# Nanobody mutations against a Sphingomonas zinc finger protein

The target is a zinc finger CHC2-type domain-containing protein from Sphingomonas.

Target sequence: MEEAFTPLGKGLLADLVAATTPLRPFDADGDRQRGACPFHADPTESLYVTSWVWHCFACHSGGDAVRWIMRSDGVDRNEAIVVLQRHVDFHR

Starting nanobody, numbered sequentially along the chain: QVQLVESGGGLVQTGDSLRLSCAASGRTSRTRIMGWFRQAPGKERELVAAIYVGGGNPYYADFAKGRFTISRDNAKNMLYLRMSSLKPEDTAVYYCAASRRIIIDDSEEWYDYWGQGTQVTVSS

A model of the two together, with the target as the first chain:
């Protein structure tokens, strides 16, 4: 069975998050990044982002790119997938 | 509630430059995207350019690339569109728009707040 939808490329989650809140490298390899969580008042930059997942250690919200959009825009999963595809299309 | 007020429109000649301004006021803390749309007579409103308030690269429609520059003054809550090398086909009402959404999209329904519009007319 051929997949109708392929996973998005490495780095896309960080780019999507960075459009909302600035990110800085967390470690020397640059694979993990950190920034202020937009889902609560976050003076300590508790949001951490890897290639595939994000997590806030203060409010315990987290997930993948689809979940990020669901939380940020307040939309269900099906709509979030549409939004994610539009983001990819605008930045190809 | 967010209020957007455009200014800077007018009548110019082909080849001229013009800068549009948009003053944003009200509860702007939830606004993540701002942009400019335009609507020529008999045409649908179309996205010209948009910017992420939090950072990131601006978006430009193909007709705007190389001629128009969108920018924002965060301290003053001002959005700008600097238009150069203007052509008669750029004649339209230009609208400032803002969205609480986290990505840029060219659909009108993606934008929650709109200004009244400012007329730009480019003569031959």
């Amino acid at each position: 069975m051929e997949e109708a939808f392929t996973p998005l490329g490495k780095g896309l989650l960080a780019d999507l998050v960075a459009a909302t809140t600035p990110l800085r490298p967390f470690d020397a390899d640059g694979d993990r990044q950190r920034g202020a969580c937009p889902f609560h008042a976050d003076p300590t930059e508790s949001l951490y982002v890897t290639s595939w997942v994000w997590h806030c250690f203060a409010c315990h919200s987290g997930g993948d790119a689809v979940r990020w959009i669901m939380r940020s825009d307040g939309v269900d999963r099906n709509e979030a997938i549409v939004v994610l595809q539009r983001h990819v299309d605008f930045h190809r | 509630q967010v209020q957007l007020v455009e200014s800077g429109g007018g009548l110019v000649q082909t080849g001229d430059s013009l800068r549009l301004s948009c003053a944003a006021s009200g509860r702007t803390s939830r606004t993540r995207i701002m942009g400019w749309f335009r609507q020529a007579p008999g045409k649908e409103r179309e996205l010209v350019a948009a910017i992420y308030v939090g950072g990131g690269n601006p978006y430009y429609a193909d007709f705007a690339k190389g001629r128009f520059t969108i920018s924002r003054d965060n301290a003053k809550n001002m959005l700008y569109l600097r238009m150069s090398s203007l052509k008669p086909e750029d004649t339209a009402v230009y609208y400032c728009a803002a969205s609480r959404r986290i990505i840029i999209d060219d659909s009108e329904e993606w934008y929650d707040y709109w200004g009244q519009g400012t007329q730009v007319t480019v003569s031959s």

All structures and binding outcomes here are computed, not measured.

## CDR3 and the target's H87 region

If we swap in the CDR3 mutation I103V, where the starting binder has no reliable pose to show what I103 touches, does it hold the target any differently?

Yes, it is predicted to hold on better, and this variant becomes the template. V103 rests against the target's V83 and H87, where a smaller hydrophobic side chain may fit more easily.

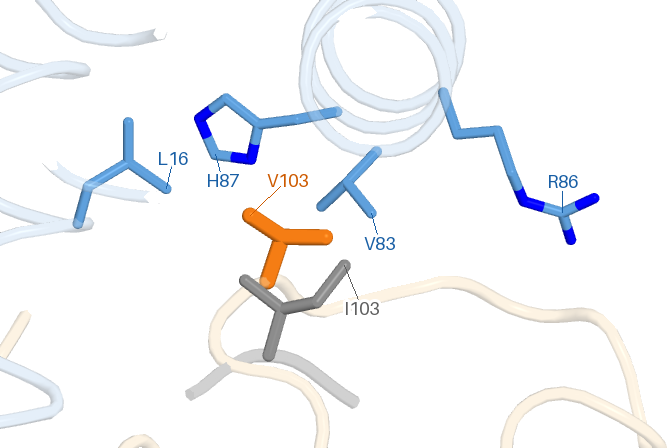
I103V beside target V83 and H87, with the old side chain gray, the new one orange and target residues blue. These views use one predicted model apiece and draw its polar contacts as dashes; only those that persist from model to model count as bonds in the text.

The binder's Y52 touches target D15 and A19, V103 meets V83 and H87, I104 meets F90, and D105 pairs with R86. Do Y52S, V103L, I104Y and D105A strengthen binding?

No, predicted binding gets far weaker, with no dependable pose. Losing an aromatic contact and a salt bridge could contribute, but the mutations cannot be judged separately.

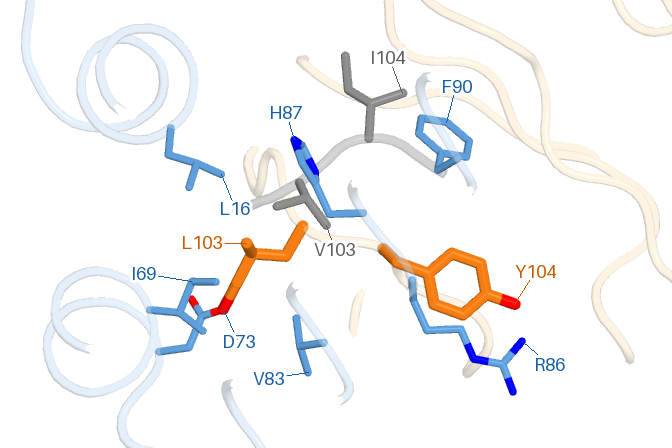
V103L and I104Y near target V83, H87 and F90.

What do G54Q, D105L, D106P and S107D do to affinity, given that G54 grazes target A18, A19 and P22, D105 pairs with R86, D106 touches F90 and S107 brushes R86?

They raise predicted affinity greatly, giving a new template. Q54 lies against target A19 and T20, L105 against R86 and F90, and P106 against F90, while D107 takes over the R86 salt bridge. The binder's R101 also pairs with target D73, though some packing elsewhere is lost. Moving the acid along CDR3 may free room for nonpolar contact with F90, but no single mutation can claim the gain.

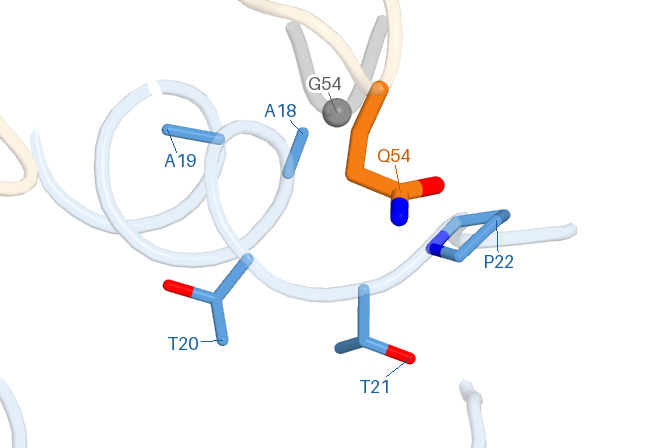
G54Q beside target A19 and T20.

Does binding get worse or better with R30S, I102L, V103L and I104Y? The binder's R30 has no lasting contact, I102 meets target I69, S72 and D73, V103 meets H87, and I104 meets H91.

Far worse, most likely, as the model finds no convincing pose. Reshaping three neighboring contact residues may spoil the fit of CDR3.

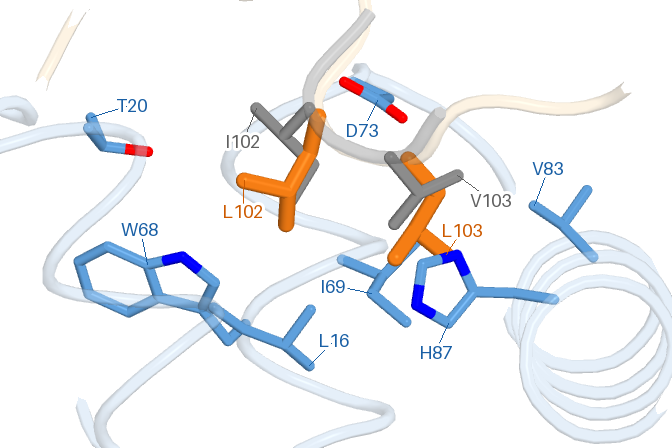
I102L and V103L near target I69, D73 and H87.

## CDR2 near the target's A19, and CDR3 near F90

Is the Y52I variant, which replaces a CDR2 tyrosine resting on target A19, worse at binding than the template?

Yes, it is predicted to be worse. I52 still touches A19, and the binder's V103 gains target V83, so the contacts do not explain the decline.

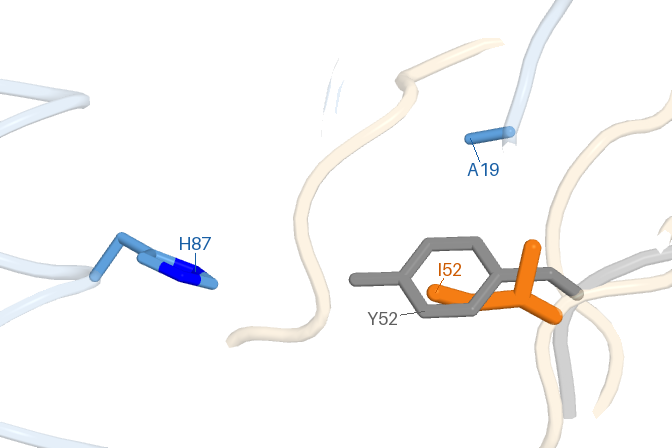
Y52I beside target A19 and H87.

The binder's R32 in CDR1 bonds to target S72 and D73, Y52 and Q54 touch A19, Q54 also touches T20, and P106 meets F90. Do R32I, Y52R, Q54K and P106G change its hold?

Yes, it is predicted to lose much of its hold, and no clear pose remains. Possible causes include a lost salt bridge, new charges beside nonpolar A19 and a floppier CDR3.

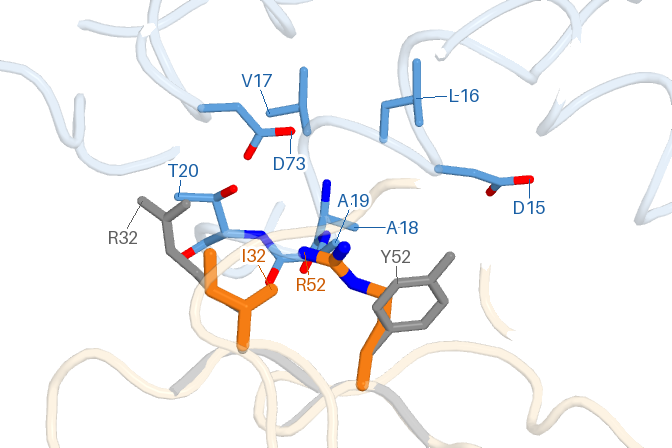
R32I and Y52R laid onto the template's pose, near target A19 and D73.

Do Q54Y, V103Y, I104H and L105Q strengthen binding, when Q54 touches target A19 and T20, V103 meets H87, I104 meets H91, and L105 meets R86 and F90?

No, computed binding is far weaker and the pose is uncertain. Three aliphatic CDR3 residues become bulkier or more polar, which may disrupt their packing.

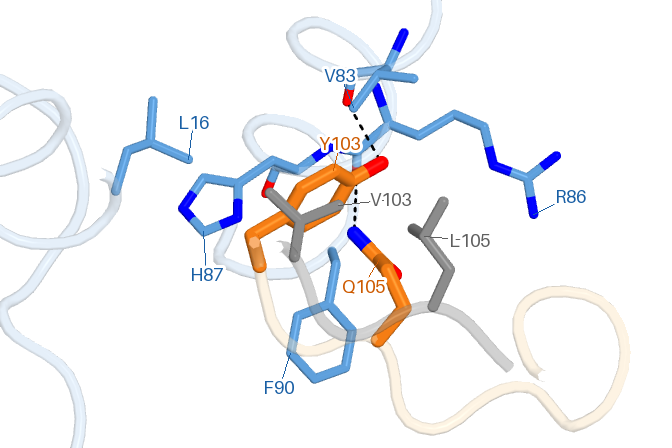
V103Y and L105Q near target R86, H87 and F90.

What does G55S, at a CDR2 glycine with no lasting target contact, do to affinity?

It reduces predicted affinity. S55 only grazes target A18, while the binder's I104 loses its packing and backbone hydrogen bond with target H91. That distant loss suggests a shifted pose.

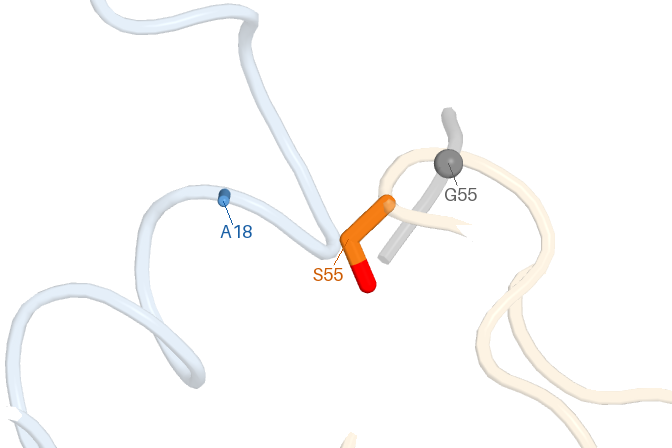
G55S beside target A18.

Does binding get worse or better with P58A, V103L and P106D, where P58 has no regular contact, V103 touches target H87 and P106 touches F90?

Worse, the prediction says. L103 reaches target L16, I69, V83 and H87, and D106 pairs with R86. However, the binder loses the R101 salt bridge to target D73, the I104 hydrogen bond to H91 and the L105 contact with F90. The new contacts seem to displace more useful ones.

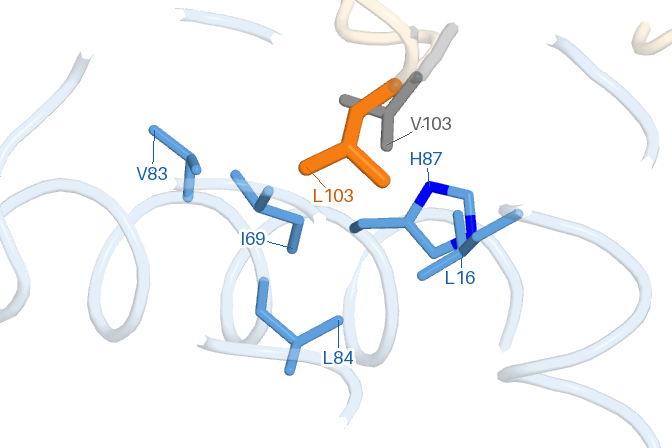
V103L among target L16, I69, V83 and H87.

The binder's Y52 touches target A19, Y59 meets F90 and H91, R100 brushes D73, and L105 meets R86 and F90. Is the variant with Y52Q, Y59E, R100N and L105F worse than the template?

Yes, far worse in the model, which cannot place it reliably. Altering two residues that cover target F90 may contribute.

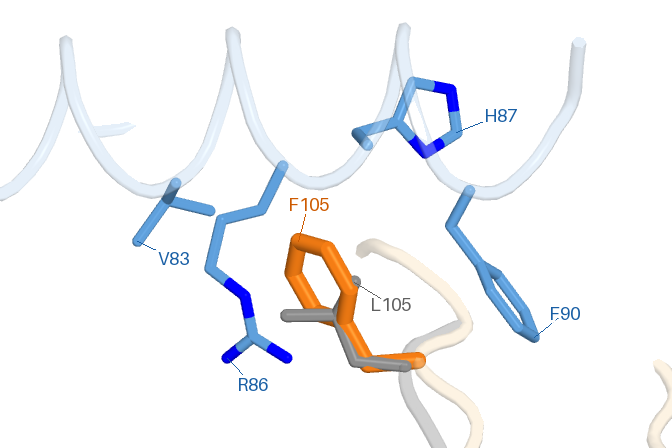
L105F laid onto the template's pose, near target R86 and F90.

## CDR2 and the target's D15

If we combine Y52I, G55S and N57R, does the binder hold on any differently? Of the old residues, only Y52 has a steady contact, with target A19.

Yes, it is expected to hold on better, and this becomes the template. I52 keeps A19, S55 grazes A18, and R57 forms a salt bridge with target D15. The binder's Q54 gains target T21, while its L47 loses F90. Since Y52I and G55S each fare worse alone, the new charge pair is the likeliest source of the gain.

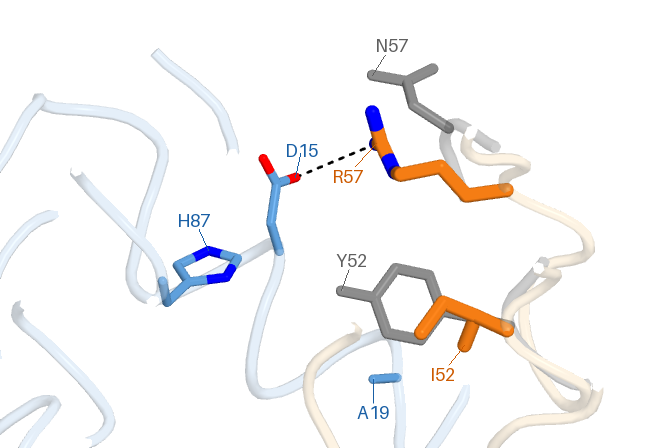
Y52I and N57R beside target A19 and D15.

Does R57H, replacing the arginine paired with target D15, strengthen binding?

No, predicted binding weakens. H57 makes no lasting contact, and the binder's Q54 loses target T21. Histidine, shorter and mostly uncharged, probably cannot sustain the salt bridge.

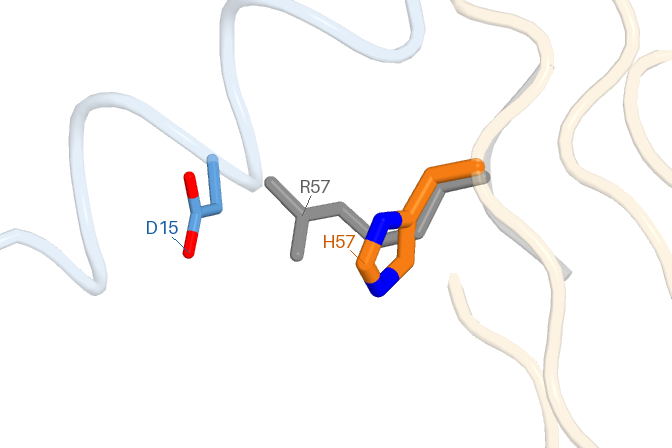
R57H beside target D15.

What do S55T, R57N, I104Y and W110D do to affinity, given that S55 grazes target A18, R57 pairs with D15, I104 meets H91 and W110 rests on V83?

They cut predicted affinity sharply, leaving no trustworthy pose. The variant gives up the D15 partner and swaps a large hydrophobic ring for an acid, either of which could matter.

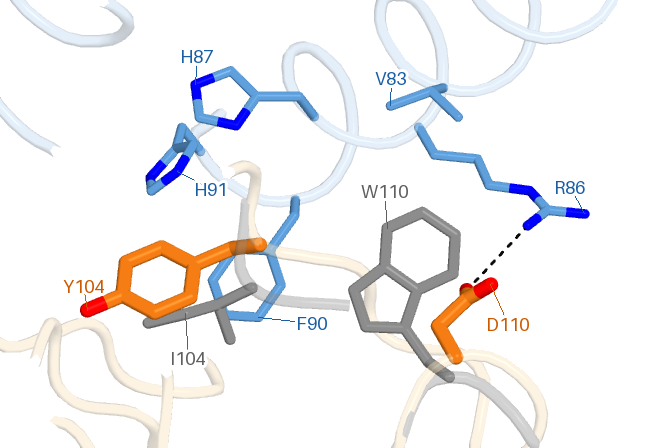
I104Y and W110D near target V83 and H91.

## CDR3 and the target's D73

The binder's R101 pairs with target D73 and E79, I104 meets H91, and D107 pairs with R86. Does binding get worse or better with R101Y, I104Y and D107S?

Far worse, by prediction, with no settled pose. Removing both charged partners is a plausible cause. Every variant carrying I104Y fares badly, but that mutation is never tested alone.

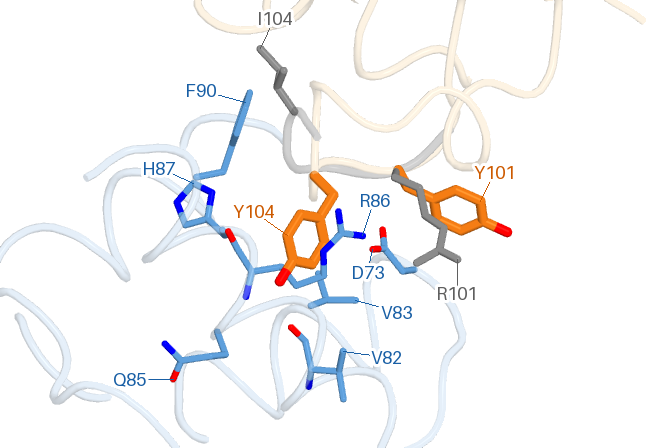
I104Y and R101Y laid onto the template's pose, near target D73, R86 and F90.

Is the variant with I52E, R101Q and L105G worse than the template, whose I52 touches target A19, R101 pairs with D73 and E79, and L105 meets R86 and F90?

Yes, it is computed to be far worse, and its pose is unresolved. It sheds a positive charge and two hydrophobic side chains, probably weakening several contacts at once.

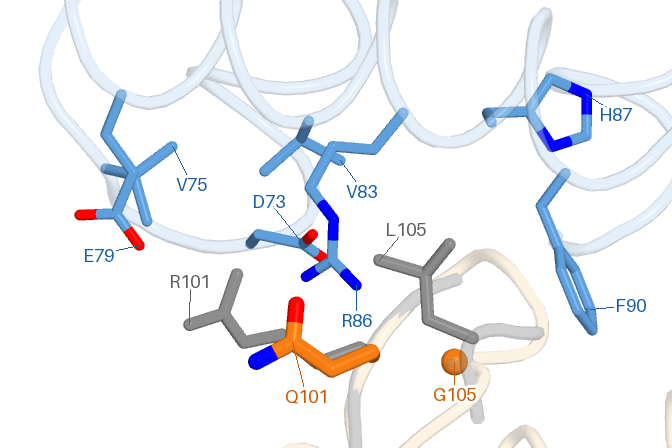
R101Q and L105G laid onto the template's pose, near target D73, E79 and R86.

If we swap in I102L, where I102 packs against target I69 and S72 and hydrogen-bonds to D73 through its backbone, does the hold change?

Yes, the predicted hold is far weaker. L102 keeps I69 and S72 and adds target L16 and W68, but the binder's R101 loses its salt bridge to D73. Leucine's different branching may pull the loop out of position.

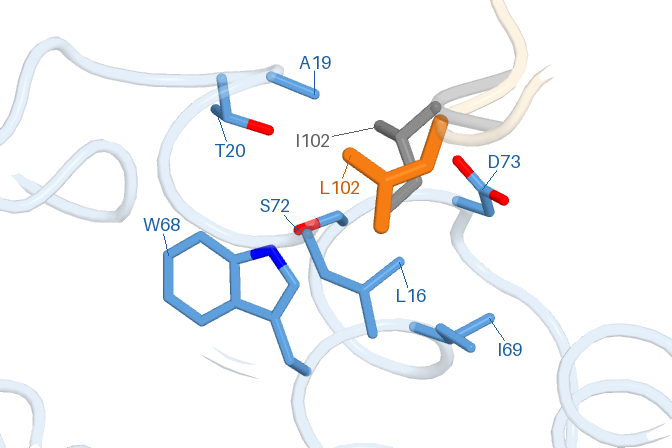
I102L among target L16, W68, I69, S72 and D73.

## The whole interface

The best design carries Y52I, G54Q, G55S, N57R, I103V, D105L, D106P and S107D. It is predicted to bind far better than the start, with moderate confidence in its interface.

Final sequence: QVQLVESGGGLVQTGDSLRLSCAASGRTSRTRIMGWFRQAPGKERELVAAIIVQSGRPYYADFAKGRFTISRDNAKNMLYLRMSSLKPEDTAVYYCAASRRIVILPDEEWYDYWGQGTQVTVSS

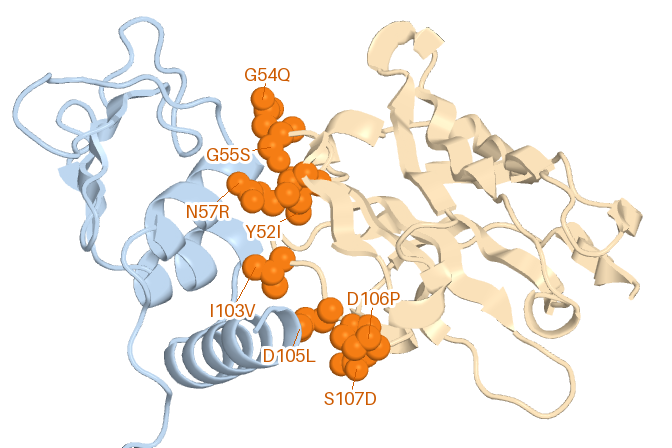
The final complex, with the target pale blue, the binder pale orange and the changed side chains as orange spheres.

The predictions favor a hydrophobic CDR3 stretch flanked by charges. The binder's I102 sits against target I69 and S72, V103 against H87, I104 against H91, and L105 and P106 against F90. Its Y59 adds cover for F90, and W110 covers V83. On either side of that stretch, R101 pairs with the target's D73 and E79, and D107 with R86.

In CDR2, the models favor arginine at 57 to reach target D15, with I52 and Q54 packed against A19. In CDR1, R32 hydrogen-bonds to the backbone of target S72.

The predictions argue against leucine at binder position 102 and histidine at 57. Less certainly, since these changes come only in groups, they disfavor larger side chains at 103 and 104 and loss of the charges at 101 and 107. Extra packing tends not to pay when it costs the salt bridge to target D73 or the hydrogen bond to H91.